An arginine near the C-terminus of the target, a prophage protein, marked one end of the binding site. From there the site ran across an exposed strand to a helical patch rich in aromatic residues. The binder was a nanobody, and both chains are numbered sequentially, without an antibody scheme.

Target: MKDLTLKFADRADFSAFMESIGYYDDESMQGDILIDVIGNVYKETGELTEDGEPVCVKEDGYFVNVRIINDAKKSSIFDKYAIVVEHQLRGWM

Starting nanobody: QVQLQESGGGLVQAGDSLRLSCAASGRGFRLYSMGWFRQAPGKEREFVAGINSIDGSTHYADFVKGRFTISRDNVKNTVYLQMNSLKPEDTAVYYCAATLSRIDLNREELYEYWGQGTQVTVSS

Structure prediction before any mutation:
Amino acid sequence: MKDLTLKFADRADFSAFMESIGYYDDESMQGDILIDVIGNVYKETGELTEDGEPVCVKEDGYFVNVRIINDAKKSSIFDKYAIVVEHQLRGWM
Amino acid sequence: QVQLQESGGGLVQAGDSLRLSCAASGRGFRLYSMGWFRQAPGKEREFVAGINSIDGSTHYADFVKGRFTISRDNVKNTVYLQMNSLKPEDTAVYYCAATLSRIDLNREELYEYWGQGTQVTVSS
């Protein structure tokens, strides 16, 4: 079992990639590779608005978590998009 | 990948019940978490209910207060919203939507596919 964080340019980039690997037509692949779209990620700047709310900025990219159930060898199809994260954006719960 | 079509809307009296349906066609319905949103005139579209693609867990907006129930039938590729004890403030266009997100089902921007909506009008 291997967990990856992927970064795409935008939703269209993600959609085109998933279509290119035939994900939606392959039930075996769907069972071996679980998708959780995070989407846009926002980071606090450390500043506050006049109302005391945190000021946030959008991180560049469109983010997707992937869980590969069986085999790290399948992770290579994601190499172009995989990133190293210091903190997991969210868990598989 | 999927096309969504809502049905079952109409004009009802306060206190009545109504069941909305959302028929899905296309590939991979079972992969998608499904959500219902609504938009009243002059207001922003808001989350109503969502159902997870994997474990079928459900999530509701606070205003629902147990009055609505979301369910899905993966054989018929259909999602339902059972709406009980309807109030005039429930008057809105109701939209069905699909996302590959597994958690944050109330985040409208995560939903990739949307139906055209069905009108629900509740008179007092």
């Amino acid at each position: 079992m291997k967990d990856l964080t992927l970064k795409f340019a935008d939703r269209a980039d993600f959609s085109a990639f998933m279509e290119s690997i035939g994900y939606y037509d392959d039930e075996s692949m769907q069972g071996d590779i679980l998708i959780d779209v995070i989407g846009n990620v926002y980071k606090e700047t450390g500043e506050l608005t006049e109302d005391g709310e945190p000021v946030c900025v959008k991180e560049d990219g469109y983010f997707v978590n992937v869980r590969i159930i069986n085999d790290a060898k399948k992770s290579s199809i994601f190499d172009k998009y995989a990133i190293v994260v210091e903190h997991q954006l969210r868990g598989w719960m | 990948q999927v096309q969504l079509q809502e049905s079952g809307g109409g004009l009802v009296q306060a206190g009545d019940s109504l069941r909305l349906s959302c028929a899905a066609s296309g590939r991979g319905f079972r992969l998608y978490s499904m959500g219902w949103f609504r938009q009243a005139p002059g207001k922003e579209r808001e989350f109503v209910a969502g159902i997870n693609s994997i474990d079928g867990s459900t999530h509701y907006a606070d205003f629902v207060k147990g009055r609505f129930t979301i369910s899905r039938d993966n054989v018929k590729n259909t999602v339902y919203l059972q709406m009980n004890s309807l109030k005039p403030e429930d008057t809105a266009v109701y939209y069905c939507a699909a996302t590959l997100s597994r958690i944050d089902l109330n985040r409208e921007e995560l939903y990739e596919y949307w139906g055209q909506g069905t009108q629900v009008t509740v008179s007092s």

Nothing here was measured: every structure is a prediction, and every outcome was inferred from those structures. Each candidate was built on the best design so far, called the reference, and compared with it.

D104Q removed the charge from a CDR3 aspartate that formed a salt bridge with the target's Arg90. Predicted binding was essentially unchanged, and the starting design remained the reference. Gln104 hydrogen-bonded to the same arginine, suggesting that a neutral polar partner sufficed.

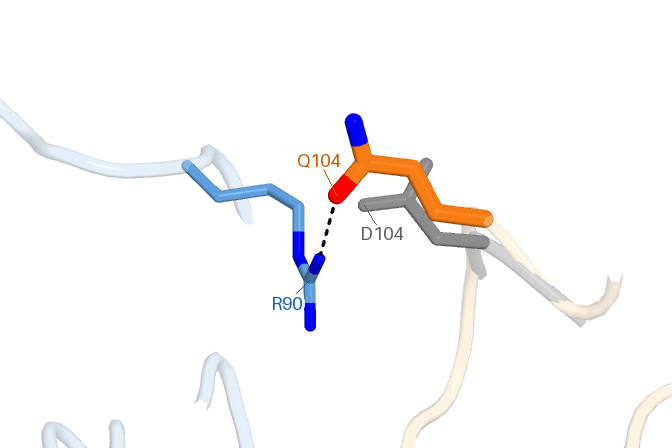
D104Q beside target Arg90, with the old side chain in gray, the new one in orange and target residues in blue. Only one of the repeated predictions is pictured each time, with dashes for its possible hydrogen bonds; the description keeps to bonds found in a majority of the models.

E112L replaced a CDR3 glutamate that lay against target Arg11 and hydrogen-bonded to Ser15. The candidate came out behind in the prediction and had no reliable pose. Losing the hydrogen bond may have mattered in this background.

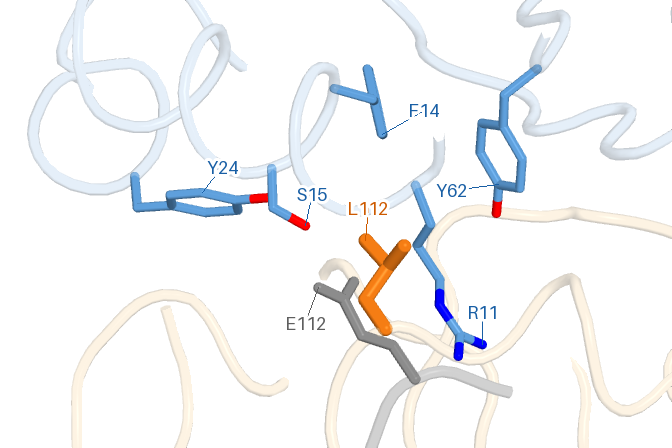
E112L with target Arg11, Phe14 and Ser15.

E112N put a shorter, neutral amide in place of the same glutamate. The predicted loss was large, again with an uncertain pose. Asparagine perhaps lacked the length to cover target Arg11 or reach Ser15.

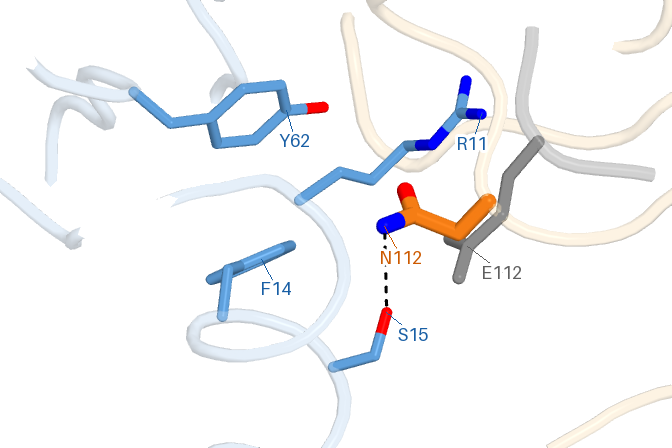
E112N near target Arg11, Phe14 and Ser15.

R27E reversed the charge of a CDR1 arginine that formed salt bridges with target Glu19 and Asp25 and touched Tyr24. It was predicted to destabilize the complex. No dependable pose emerged, but repulsion from those acidic residues was a likely cause.

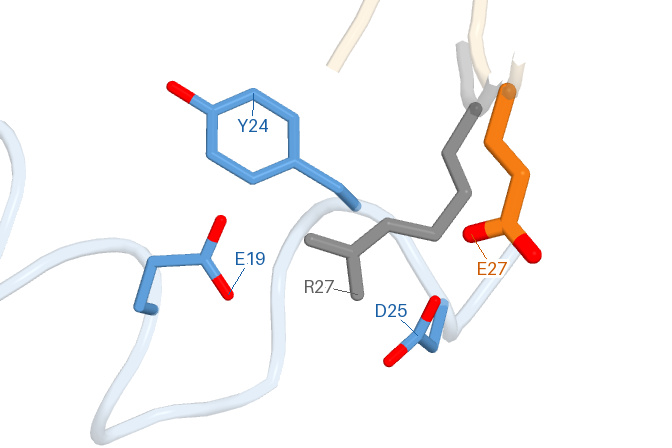
R27E with target Glu19, Tyr24 and Asp25.

L100M+R102T altered CDR3 along the target's strand. Leu100 had rested on target Phe14, Ile35 and Val37, while Arg102 bonded to the backbone of Ile35, bonded through its own backbone to Asp36, and lay against Trp92. Predicted binding stayed about level, so neither substitution was kept. Met100 added packing on target Tyr24 and a main-chain bond with Val37. Thr102 gave up Ile35 and Trp92 but gained another bond to Asp36, so gains and losses may have cancelled.

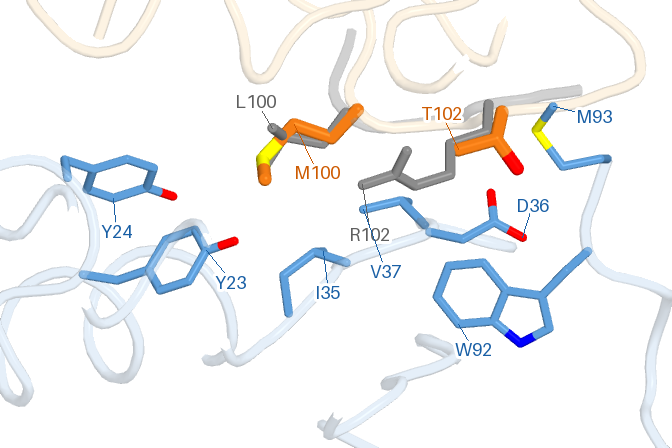
L100M+R102T among target Tyr24, Ile35, Asp36, Val37 and Trp92.

R27Q+L110A neutralized the arginine facing target Glu19 and Asp25 and trimmed a CDR3 leucine that grazed Val37, Ile38 and Gly39. The modelled interface deteriorated sharply. With the pose uncertain, the damage could not be divided between the lost charge and the smaller side chain.

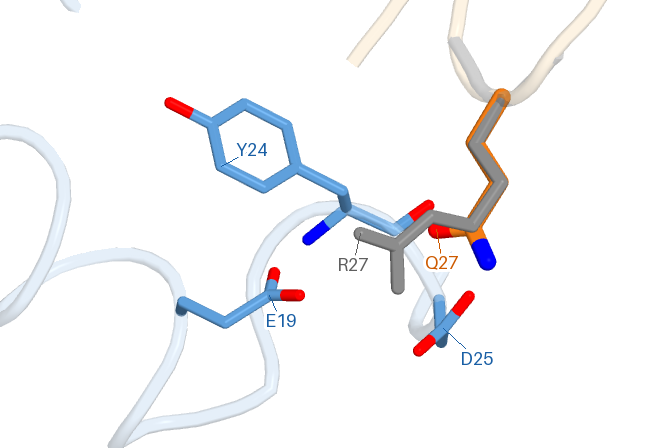
R27Q near target Glu19, Tyr24 and Asp25, with the variant laid onto the earlier design's pose.

L31W enlarged a CDR1 leucine nestled against target Tyr23, Tyr24 and Gln30. Predicted binding was greatly reduced, and the nanobody could not be placed reliably. The indole was probably too bulky for that space.

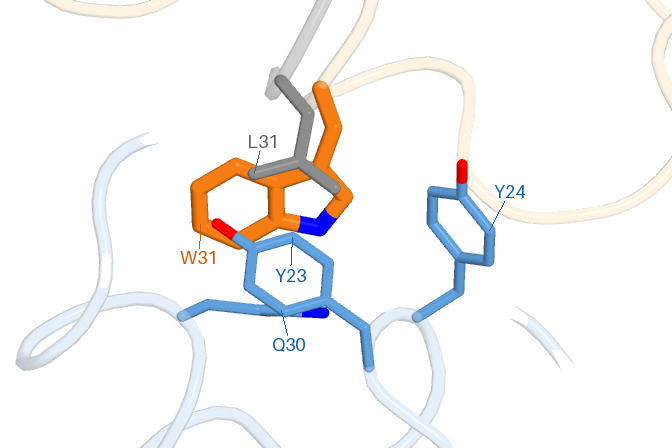
L31W against target Tyr23, Tyr24 and Gln30.

S57R+I103Y changed a CDR2 serine with no persistent target contact and a CDR3 isoleucine that leaned on target Arg90. The pair came out ahead in the prediction and became the reference. Arg57 made no lasting contact either, whereas Tyr103 spread across target Asp36, Arg90 and Met93 and hydrogen-bonded to the Met93 backbone. A broad ring with a polar tip plausibly suited this charged corner, although neither substitution was tested alone.

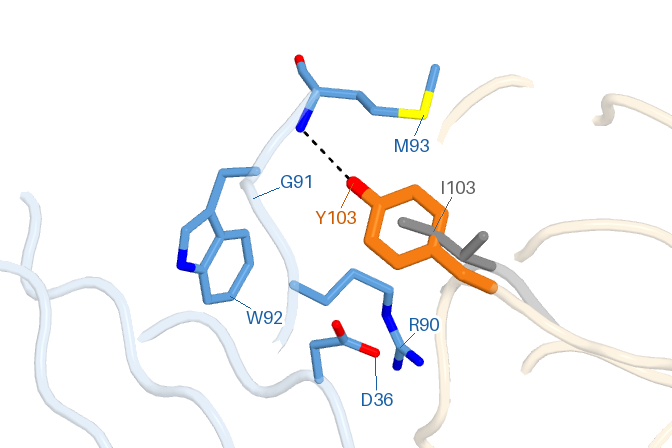
I103Y with target Asp36, Arg90 and Met93.

L100V+L110A shortened two CDR3 leucines. Leu100 now packed against target Phe14, Tyr24, Ile35 and Val37 and shared a main-chain bond with Val37, while Leu110 only brushed Arg11 and the strand. A large predicted loss followed. The pose shifted, Val100 lost its hold on target Val37, and the binder's Arg102 exchanged its bond to Asp36 for one to Gln30. Less hydrophobic bulk may have let the loop slip, but either substitution could have been responsible.

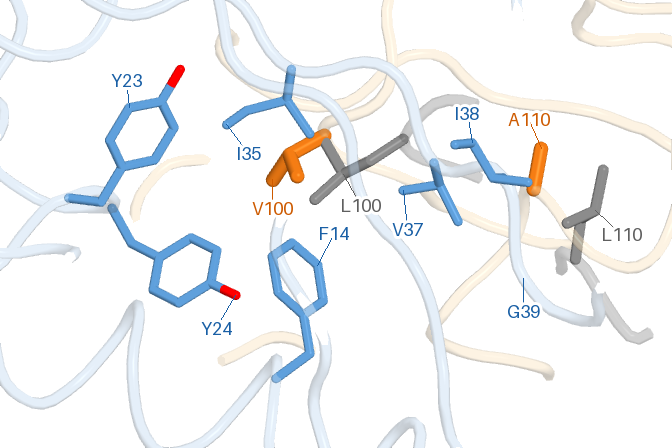
L100V+L110A with target Phe14, Tyr24, Ile35 and Val37.

R27Y set an aromatic ring in place of the arginine paired with target Glu19 and Asp25. Predicted binding was reduced. Tyr27 made only glancing contact with target Tyr24 and Asp25. Like the glutamate and glutamine tried there, it lacked the positive charge that this acidic patch seemed to favor.

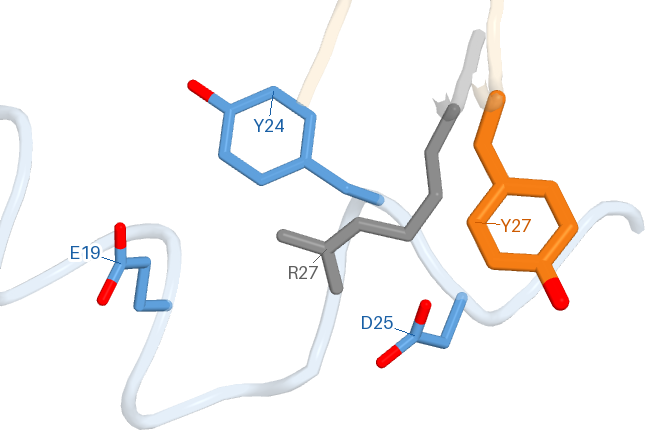
R27Y beside target Glu19, Tyr24 and Asp25.

S101F+N106P replaced a CDR3 serine that touched target Val37 and hydrogen-bonded to its backbone, along with an asparagine that had no regular target contact. This candidate fell far behind in the prediction, with no trustworthy pose. Phenylalanine could have crowded the strand while giving up the hydroxyl's bond, or proline could have distorted the loop.

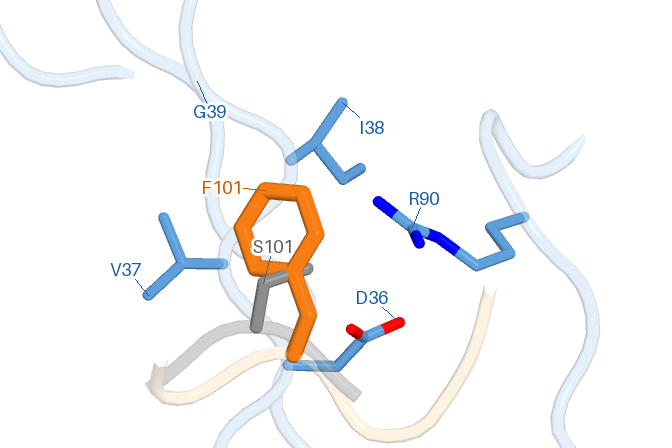
S101F near target Asp36, Val37 and Ile38.

L31M exchanged the leucine against target Tyr23, Tyr24 and Gln30 for an unbranched side chain of similar size. The modelled interface deteriorated. Met31 touched the same residues, so the contacts did not explain the result. Leucine's compact shape may have fitted better than either methionine or tryptophan.

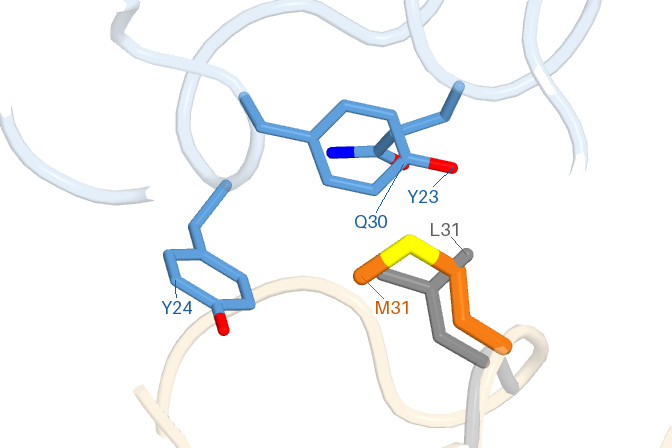
L31M with target Tyr23, Tyr24 and Gln30.

E112L was tried again, now alongside Arg57 and Tyr103, with the glutamate still touching target Arg11 and bonding to Ser15. It was predicted to stabilize the complex and was carried forward. Leu112 packed on target Arg11 and Phe14, a nonpolar contact that may have outweighed the lost bond. Elsewhere, the binder's Tyr32 met target Tyr24, and the backbones of its Glu108 and Glu109 bonded to target Arg11 and Tyr62, respectively. Since the same substitution had lost earlier, its value apparently depended on the rest of the nanobody.

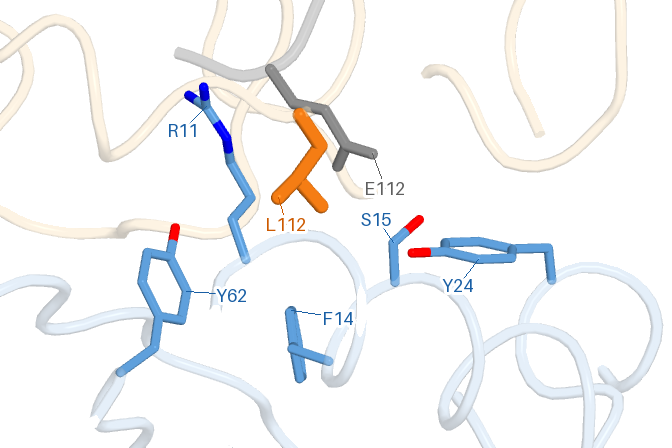
E112L among target Arg11, Phe14, Ser15 and Tyr62.

Y32F removed the hydroxyl from the CDR1 tyrosine resting on target Tyr24. The result was a predicted gain, and this candidate became the reference. Phe32 kept the same contact, leaving the cause unclear, though it may have avoided burying a hydroxyl that had no partner on the target.

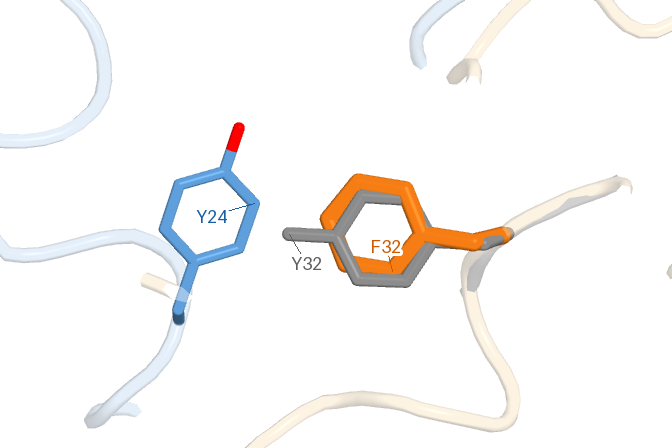
Y32F against target Tyr24.

Y103H shrank the ring that covered target Asp36, Arg90 and Met93 and bonded to the Met93 backbone. Predicted binding was reduced. His103 hydrogen-bonded to target Asp36 and Arg90 but no longer reached Met93, and the binder's Leu100 lost its main-chain bond with Val37. Tyrosine's reach seemed to be worth more than the new polar contacts.

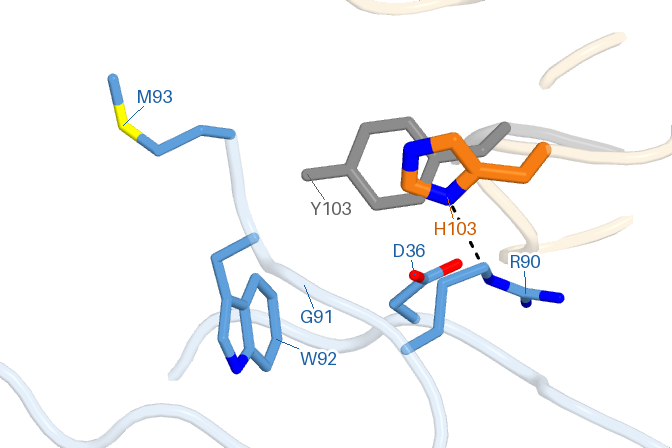
Y103H with target Asp36, Arg90 and Met93.

Y111R replaced a CDR3 tyrosine whose backbone hydrogen-bonded to target Arg11. It was predicted to destabilize the complex severely, and no reliable pose was found. Arginine could in principle have kept that bond, so repulsion from Arg11 or loss of the ring's support for the loop seemed likelier explanations.

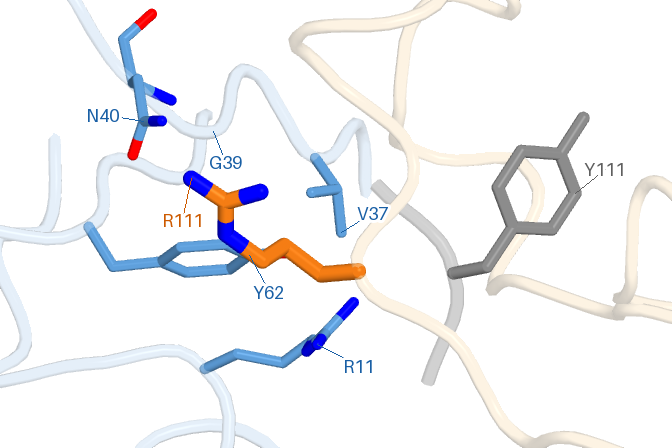
Y111R near target Arg11, Asn40 and Tyr62, with the variant laid onto the earlier design's pose.

R102H changed the arginine that stretched over target Ile35, Asp36 and Trp92 and bonded to Asp36 through its backbone. The candidate came out behind in the prediction. His102 kept that bond and added one to the Ile35 backbone, but lost Trp92. The binder's Leu100, Tyr103 and Arg107 also lost contacts with target Ile35, Met93 and Ile38, respectively. Because threonine had been tolerated alongside Met100, disturbance of the loop was a more plausible cause than lost charge alone.

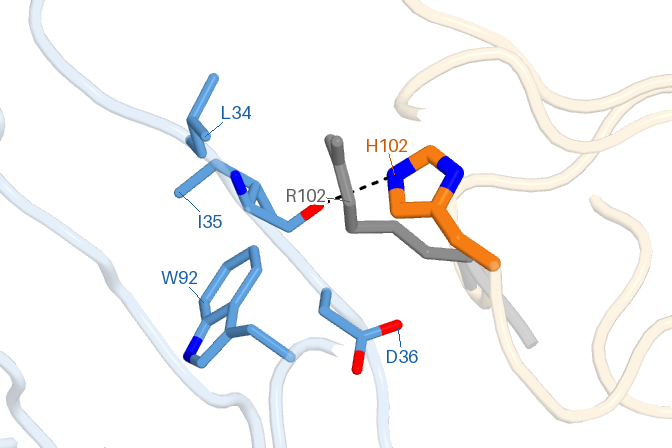
R102H beside target Ile35, Asp36 and Trp92.

The best design overall carried Y32F+S57R+I103Y+E112L. It came out far ahead of the start in the prediction, with a confidently modelled interface.

Final nanobody: QVQLQESGGGLVQAGDSLRLSCAASGRGFRLFSMGWFRQAPGKEREFVAGINSIDGRTHYADFVKGRFTISRDNVKNTVYLQMNSLKPEDTAVYYCAATLSRYDLNREELYLYWGQGTQVTVSS

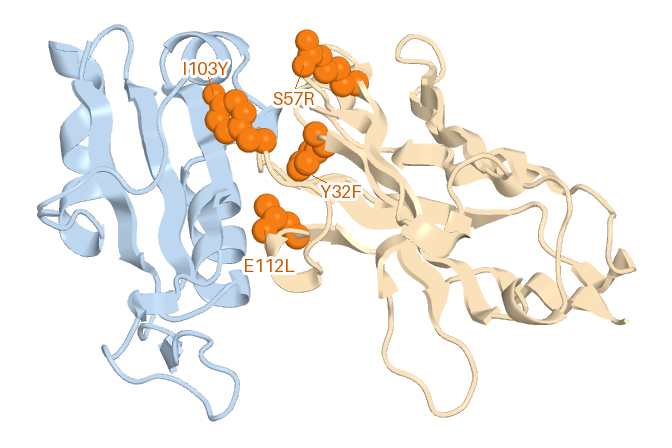
The whole final complex, with the target in pale blue, the binder in pale orange and side chains that differ from the start as orange spheres.

The predictions favored a CDR3 lying along the target's strand from Ile35 to Ile38. There the binder used a long hydrophobic side chain at 100, leucine or possibly methionine, a small hydrogen-bonding serine at 101, and arginine rather than histidine at 102. Near target Arg90 and Met93, tyrosine was preferred at 103, while 104 accepted aspartate or glutamine.

On the helical side, the predictions favored leucine at binder position 31 and phenylalanine at 32 against target Tyr24. Arginine was best at 27, although it only packed on target Asp25 in the final model. Near target Arg11 and Phe14, tyrosine was preferred at 111 and leucine at 112, the latter only once Arg57 and Tyr103 were present.

The predictions argued against removing the positive charge at 27, placing tryptophan or methionine at 31, or introducing arginine at 111 or asparagine at 112. L110A and S101F+N106P also called for caution, although their large predicted losses came only from paired substitutions.